AdhR is a bacterial transcriptional regulator that responds to aldehyde stress.

Target sequence: MNIAQVAKQFGLTAATLRYYERVGLIPPVKRKESGIRDYDEEDIKWIEFIKCMRNAGLSIEALIEYTTLFTEGDRTVEARKNILADERQRLIEKRKEIDDTIKRLDTKIDDYDGKLRENEAKLKSRPKTESLHG

Starting minibinder sequence: PSEAEAEALAIEAVNYSLRFRRRAVRVLDDPSLSGSEKVARIKRIFEFYLPKLLVLKIRAPERVGSVLKAFKRSLAKALKEAESQ

Predicted structure:
């Protein structure tokens, strides 16, 4: 597949795919004799993996390190595992921050509802007797 | 910094960490060096790259901090391997 076909398939731009290769997010892509990039099945699987992990919130720098180490073979298996474990822990910490933010919003929403009910109570407490005598 | 700026700094940081690792592996694989010579050389290579990462961390503390954690782990692993030789 050429770069335009791959970009269309993944909803990416050709510029993004060239960037991915340039920074080491994906391994080097073979070229035809014409110089045009020729993405094979392994390239497609790698792009899918990277897109999936980025969508899940893994950092680009962690994925660059992972990809580089993967191409260096079995010597780096432990290092690759540690990268994923660190990213997993970072996502857990981000989840806690999101949970804390949700709790703060709950408090603000309750405060808003309380303030709205307080204002409504003030209106309802206006004397009906004044209206009835009046 | 902007998210794009922080991303660029993080990529630069990981490239320094990977350069350290490659140089450390060359030292570890050098049969002419004793384990103690390997330890000394790996520490010097680490000290060359550490300030470069620390400068980047000032500008992008969270993202470069994550890279720095992996960088320090890479040192610990390399030193343990050298000491076992």
């Amino acid at each position: 597949m050429n770069i335009a076909q791959v970009a269309k398939q993944f909803g990416l731009t050709a510029a993004t795919l060239r960037y991915y290769e340039r920074v080491g997010l994906i391994p080097p892509v073979k070229r035809k004799e014409s110089g045009i990039r020729d993405y094979d099945e392994e390239d497609i699987k790698w792009i899918e993996f990277i897109k999936c992990m980025r969508n899940a919130g893994l950092s680009i720098e962690a994925l660059i390190e992972y990809t580089t180490l993967f191409t260096e073979g079995d010597r780096t298996v432990e290092a690759r595992k540690n990268i994923l474990a660190d990213e997993r822990q970072r996502l857990i910490e981000k989840r806690k921050e999101i949970d804390d933010t949700i709790k703060r919003l709950d408090t603000k929403i309750d405060d808003y509802d309380g303030k709205l009910r307080e204002n409504e109570a003030k209106l309802k407490s206006r004397p009906k007797t004044e209206s009835l005598h009046g | 910094p902007s998210e794009a700026e922080a991303e660029a700094l993080a990529i630069e940081a990981v490239n320094y960490s990977l350069r350290f690792r490659r140089r450390a592996v060359r030292v570890l694989d050098d049969p002419s060096l004793s384990g103690s010579e390997k330890v000394a050389r790996i520490k010097r290579i680490f000290e060359f790259y550490l300030p470069k990462l620390l400068v980047l961390k000032i500008r992008a503390p969270e993202r470069v901090g994550s890279v720095l954690k992996a960088f320090k782990r890479s040192l610990a692993k390399a030193l343990k391997e050298a000491e076992s030789q």

The site on AdhR was mostly helical. It combined nonpolar side chains (Ile60, Ile64, Leu69, Ile83) with acidic ones (Glu61, Glu65, Glu72, Asp86), and included a loop bearing Arg75 and Thr76. The 85-residue binder faced it with helices 1 and 3.

All structures and binding outcomes here were computed, and none was measured. Each step was made on, and compared with, the best design so far, called the working design.

## Step 1: V25N and D29E

As a result of V25N and D29E, predicted affinity fell sharply. In helix 1, Val25 had grazed target Arg75, and Asp29 had formed a salt bridge with it. The variant could not be placed reliably on AdhR, so its contacts could not implicate either change. Both were dropped.

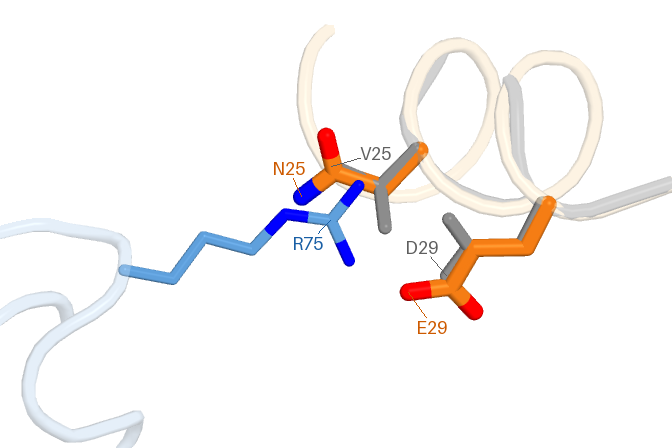
V25N and D29E overlaid on the earlier pose near target Arg75, with old side chains gray, new ones orange and target residues blue. Dashes in these pictures mark polar contacts in a single prediction; only those that persist from model to model count as bonds in the text.

## Step 2: R21Y and D29E

With R21Y and D29E, predicted affinity was essentially unaltered. Arg21 had lain against target Leu69 and paired with Glu72. Tyrosine gave up that salt bridge but packed against Leu69, Glu72 and Thr76, while the binder's Glu29 kept the bridge to target Arg75. Broader packing may have offset the lost charge pair. Neither change was kept.

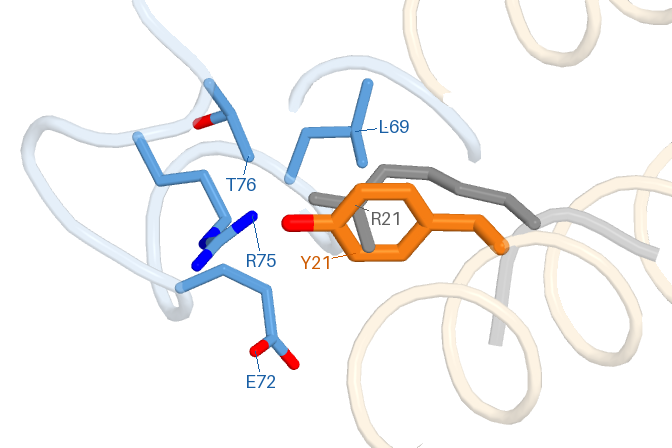
R21Y beside target Leu69, Glu72, Arg75 and Thr76.

## Step 3: V25N

The complex bearing V25N alone was predicted to be far looser than with the working design, and the change was rejected. No dependable pose emerged, and this change was enough to account for step 1. Since Val25 had only brushed target Arg75, the polar asparagine, a poor helix former, may have disturbed the binder's own structure.

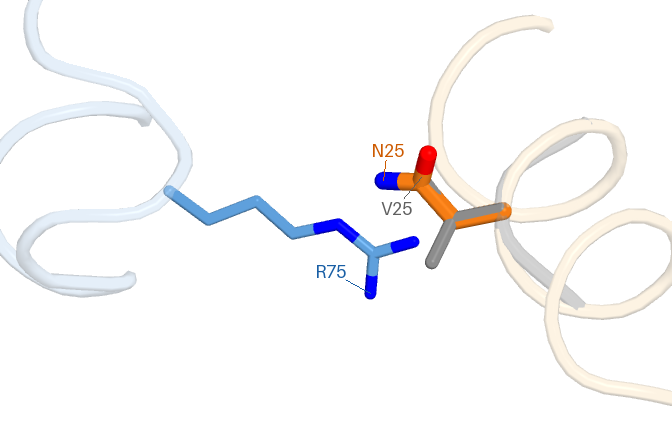
V25N overlaid on the earlier pose near target Arg75.

## Step 4: L28D and R63N

When L28D and R63N were made, binding was expected to be much poorer. Leu28 had lightly touched target Arg75, and Arg63 in helix 3 had paired with target Glu61. The variant's placement was uncertain. Either charging a nonpolar position or removing the salt bridge could have been responsible, and both changes were discarded.

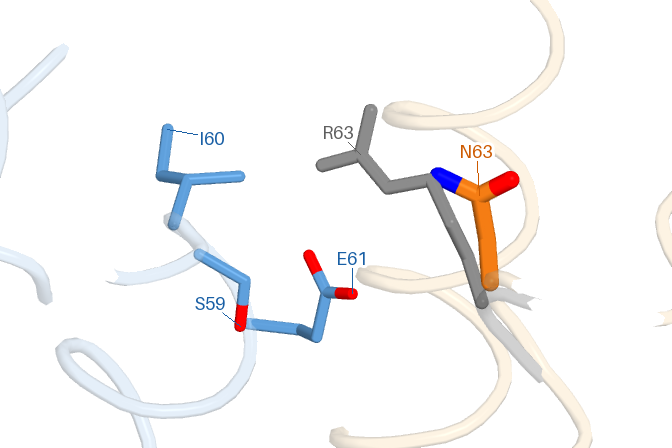
R63N overlaid on the earlier pose near target Ser59, Ile60 and Glu61.

## Step 5: A10L

As a result of A10L, predicted affinity decreased greatly. Ala10 in helix 1 had rested against target Glu61, whereas the leucine variant found no convincing fit. A space suited to a methyl group probably could not hold the larger side chain. Alanine stayed.

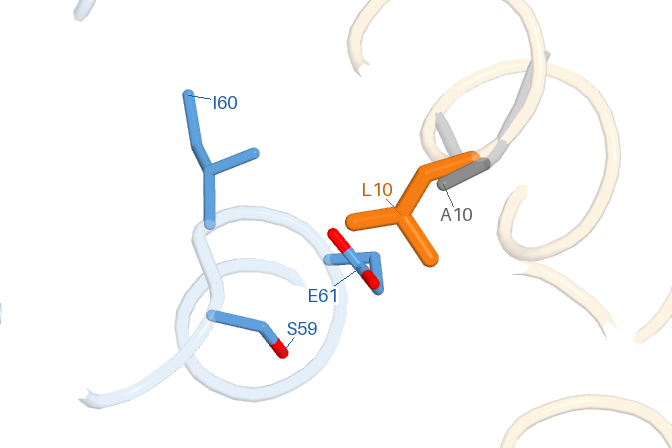
A10L overlaid on the earlier pose near target Ser59, Ile60 and Glu61.

## Step 6: R21F

Predicted affinity for R21F was improved. Phenylalanine lost arginine's salt bridge to target Glu72 but spread across Leu69, Glu72 and Thr76, suggesting that this patch suited a flat ring. Tyrosine had reached the same residues without benefit, so contacts alone did not explain the difference; its hydroxyl or the accompanying D29E may have carried a cost. R21F entered the working design.

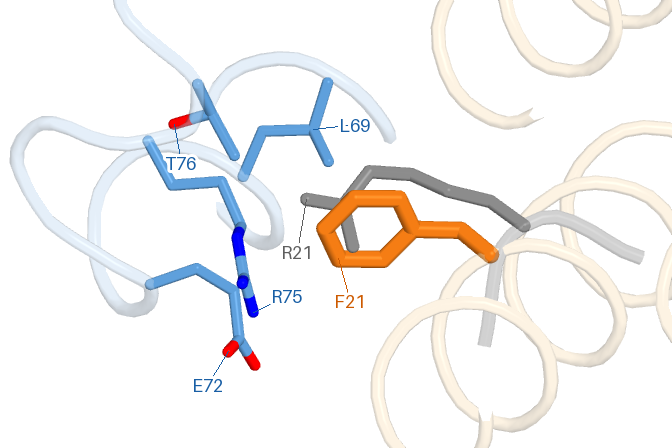
R21F beside target Leu69, Glu72, Arg75 and Thr76.

## Step 7: A70R

The complex bearing A70R was predicted to be tighter. Ala70 in helix 3 had scarcely reached target Glu65. Arginine packed against Glu65 and Ile83 and formed a salt bridge with Glu65. Its length and charge apparently outweighed two losses elsewhere, the packing of binder Arg73 on target Asn82 and a bridge from binder Lys77 to target Glu78. A70R was carried forward.

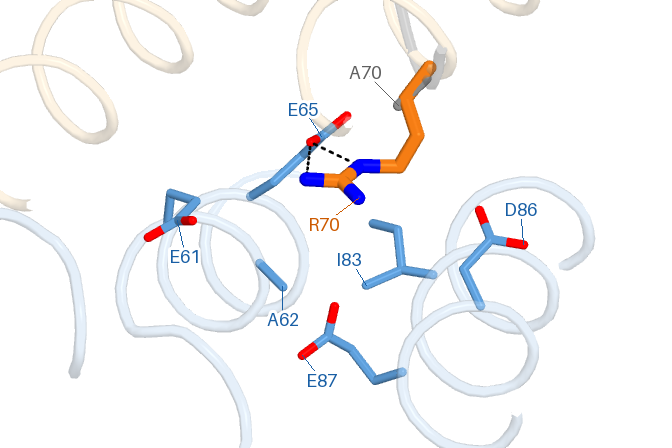
A70R among target Glu61, Ala62, Glu65, Ile83, Asp86 and Glu87.

## Step 8: L18Y and S66R

When L18Y and S66R were made, binding was expected to be better. Leu18 in helix 1 had contacted target Glu65, Thr68 and Leu69. Tyrosine covered Thr68, Leu69 and Glu72 and hydrogen-bonded to Glu72. In helix 3, Ser66 had lacked a steady partner, while Arg66 lay against target Arg90 despite their like charges.

The binder's Arg70 also gained a bridge to target Asp86, although its Val14 and Val67 lost contact with target Ile64 and Glu61, respectively. The new polar bonds plausibly helped, but neither change was tested alone. Both joined the working design.

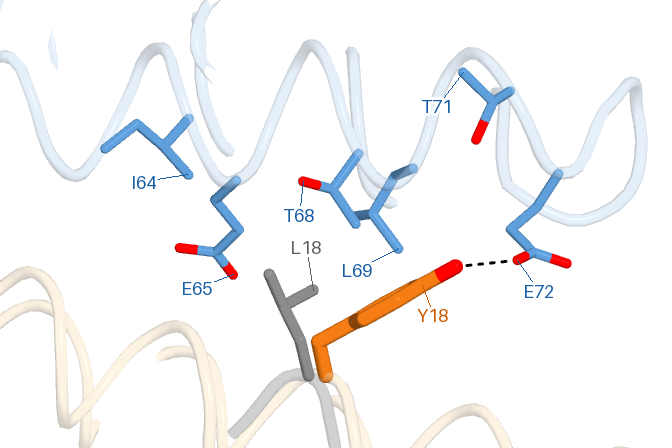
L18Y among target Ile64, Glu65, Thr68, Leu69, Thr71 and Glu72.

## Step 9: F21V

As a result of F21V, predicted affinity decreased. Phe21 by now spanned target Leu69, Glu72, Arg75 and Thr76, of which valine retained only Leu69. The binder's Val14 regained target Ile64, but that apparently could not compensate for a side chain too short to reach the loop. Phenylalanine stayed.

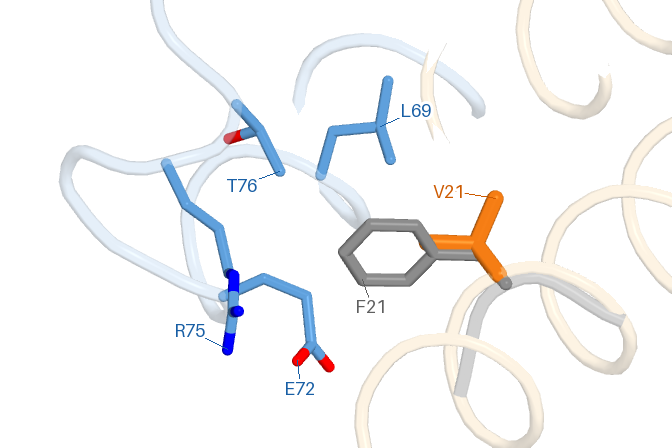
F21V beside target Leu69, Glu72, Arg75 and Thr76.

## Step 10: R63K

With R63K, predicted affinity was compromised. Lysine preserved the salt bridge to target Glu61 and added packing there, and the binder's Arg66 and Val67 also gained contacts with Glu61. These contacts did not explain the decline, though arginine's broad guanidinium group may have offered better pairing geometry. Arg63 was retained.

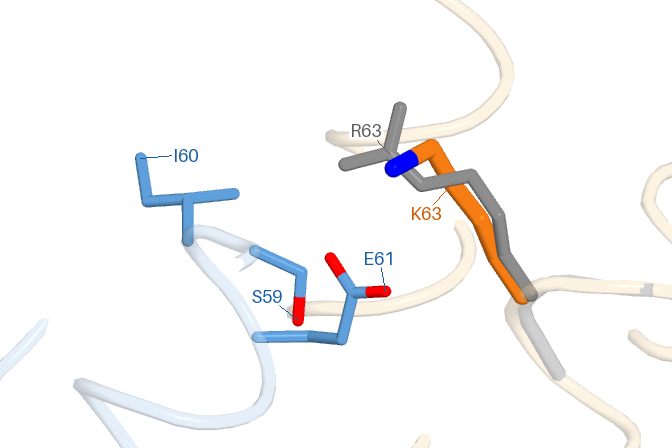
R63K near target Ser59, Ile60 and Glu61.

## Step 11: R73L

The complex bearing R73L was predicted to be about as tight as before. Arg73 in helix 3 had paired with target Asp86, whereas leucine merely skimmed Asn82. The binder's Lys69 picked up a bridge to Asp86, perhaps covering the loss. The change was not adopted.

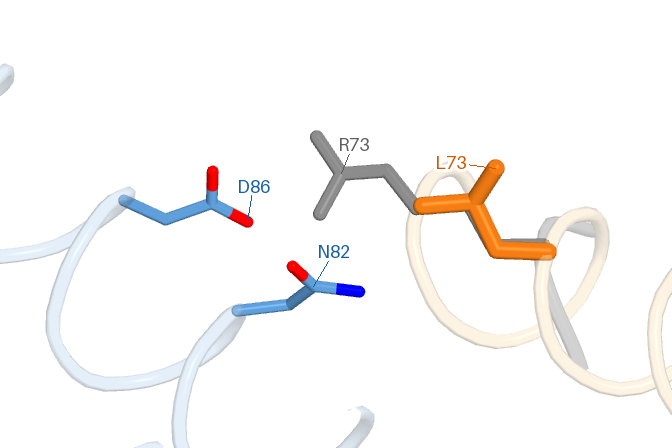
R73L near target Asn82 and Asp86.

## Step 12: V25I

When V25I was made, binding was expected to be comparable. Valine in the working design and isoleucine in the variant both leaned on target Arg75. Set beside the asparagine result, this suggested that nonpolar character mattered more here than exact size. Val25 remained.

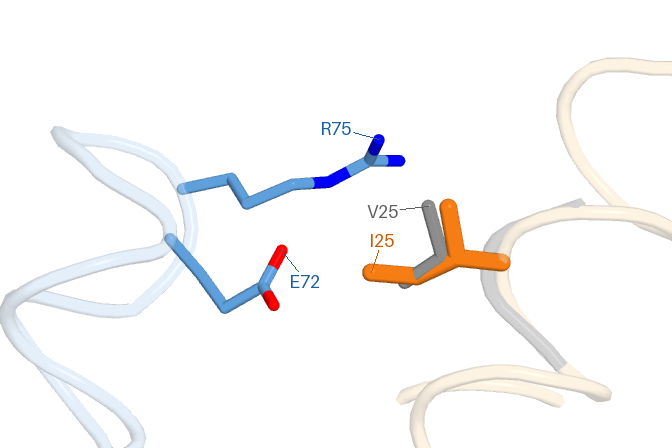
V25I near target Glu72 and Arg75.

## Step 13: F21L

As a result of F21L, predicted affinity fell, and the change was rejected. In place of the ring's broad coverage, leucine made only glancing contact with target Leu69 and Thr76. As with valine, hydrophobicity seemed insufficient without the reach and flat face of phenylalanine.

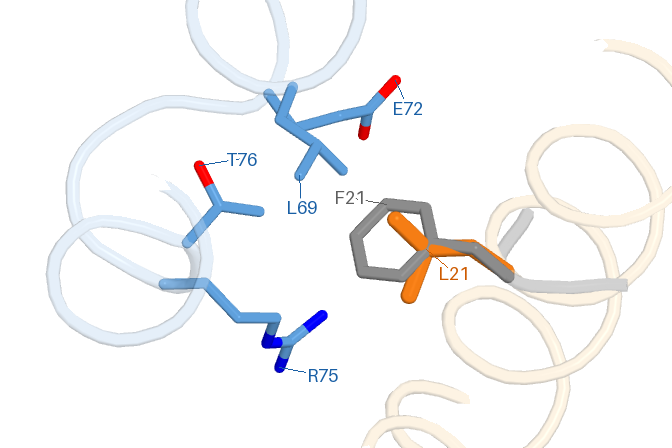
F21L beside target Leu69, Glu72, Arg75 and Thr76.

## Step 14: V14W

Predicted affinity for V14W was about the same. Val14 in helix 1 had sat against target Glu61 and Glu65. Tryptophan instead met Glu65, Thr68 and Leu69, while the binder's Ile11 lost target Ile60. The extra bulk appeared to redistribute packing without a net gain, and valine was kept.

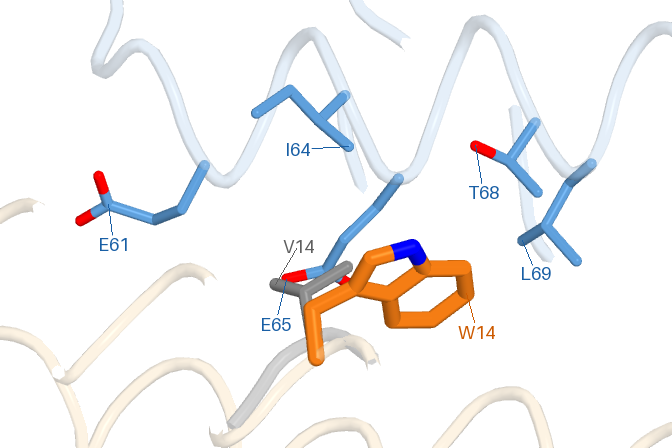
V14W among target Glu61, Ile64, Glu65, Thr68 and Leu69.

## Step 15: R70K

The complex bearing R70K was predicted to be looser. Lysine kept the packing against target Glu65 and Ile83 but lost the salt bridges to Glu65 and Asp86. Arginine's forked head could probably engage both acids in a way that a single amino group could not. Arg70 stayed.

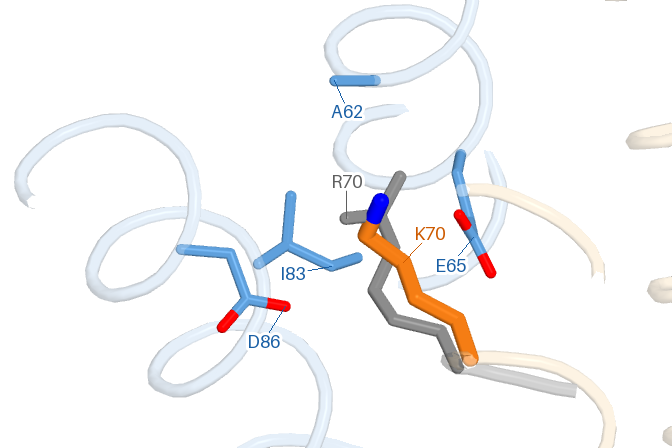
R70K among target Ala62, Glu65, Ile83 and Asp86.

## Step 16: R73K

When R73K was made, binding was expected to be similar. The bridge to target Asp86 disappeared, and lysine found no lasting partner. Together with R73L, this implied that the bridge was dispensable, possibly because the binder's Arg70 already engaged that acid. The working design stood.

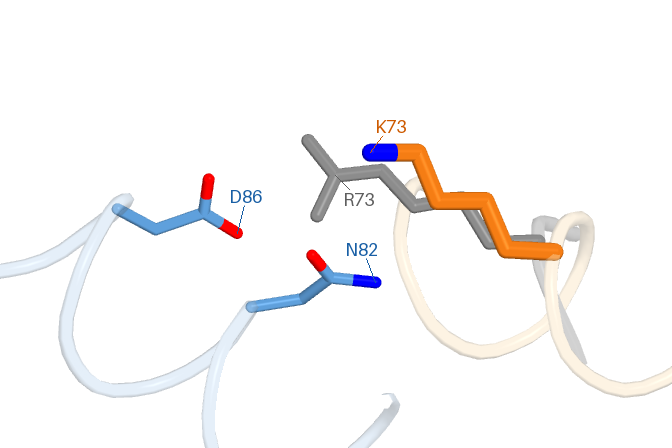
R73K near target Asn82 and Asp86.

## Step 17: K77Q

After K77Q, predicted affinity held. Lys77 in helix 3 had only marginal contact with target Arg75 and Glu78, and glutamine was similarly peripheral to Glu78 and Ala79. Charge at this position seemed to contribute little. The change was not kept.

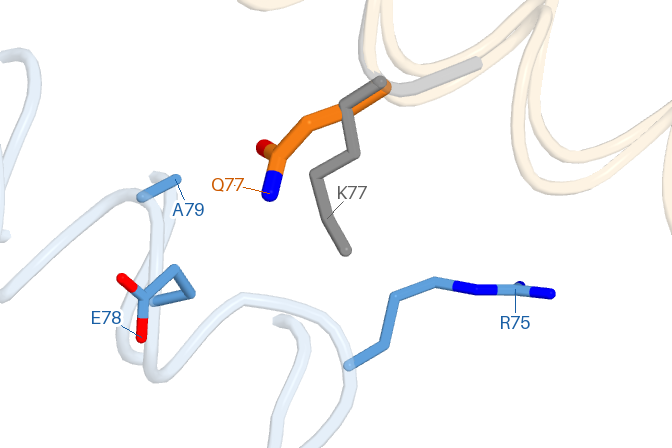
K77Q near target Arg75, Glu78 and Ala79.

## Step 18: V14M and F21R

With V14M and F21R, predicted affinity was severely compromised. Val14 had contacted target Glu61 and Glu65, and Phe21 had stretched from target Leu69 to the loop, but the variant yielded no trustworthy pose. Losing the ring probably contributed. However, the starting design had accommodated Arg21, and methionine was never tested alone, so the cause stayed unresolved. Both changes were dropped.

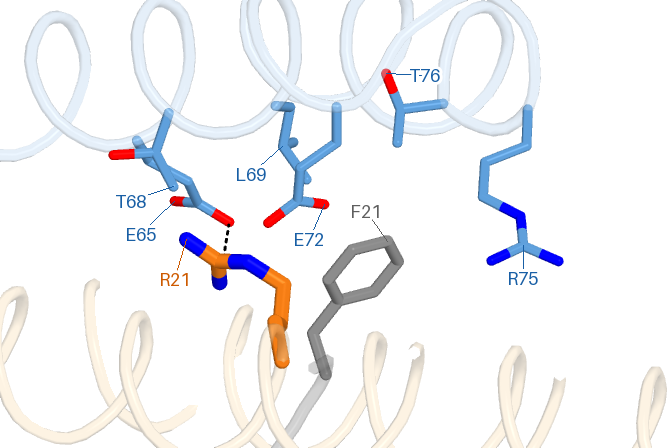
F21R overlaid on the earlier pose near target Glu65, Thr68, Leu69, Glu72, Arg75 and Thr76.

## The resulting design

The best design was that of step 8, which carried L18Y, R21F, S66R and A70R. It was predicted to bind far better than the start, and its interface was modelled with confidence.

Final sequence: PSEAEAEALAIEAVNYSYRFFRRAVRVLDDPSLSGSEKVARIKRIFEFYLPKLLVLKIRAPERVGRVLKRFKRSLAKALKEAESQ

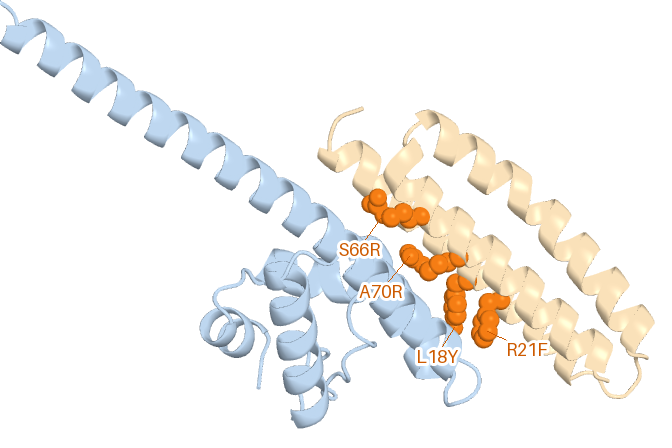
The whole final complex, with the target pale blue, the binder pale orange and the side chains that differ from the start as orange spheres.

Along binder helix 1, the predictions favored a small alanine at position 10 against target Glu61, phenylalanine at 21 across target Leu69 and the loop, and valine or isoleucine at 25 beside target Arg75. Ile11 and Val14 supplied further packing, and Tyr18, favored jointly with Arg66, hydrogen-bonded to target Glu72. Along helix 3, they favored arginine at 63 for target Glu61 and at 70 for target Glu65 and Asp86. Binder positions 73 and 77 were more permissive, and 14 tolerated tryptophan.

The predictions argued against leucine's bulk at binder position 10, smaller aliphatic side chains at 21, asparagine at 25, lysine in place of arginine at 63 or 70, and the pairs L28D with R63N and V14M with F21R.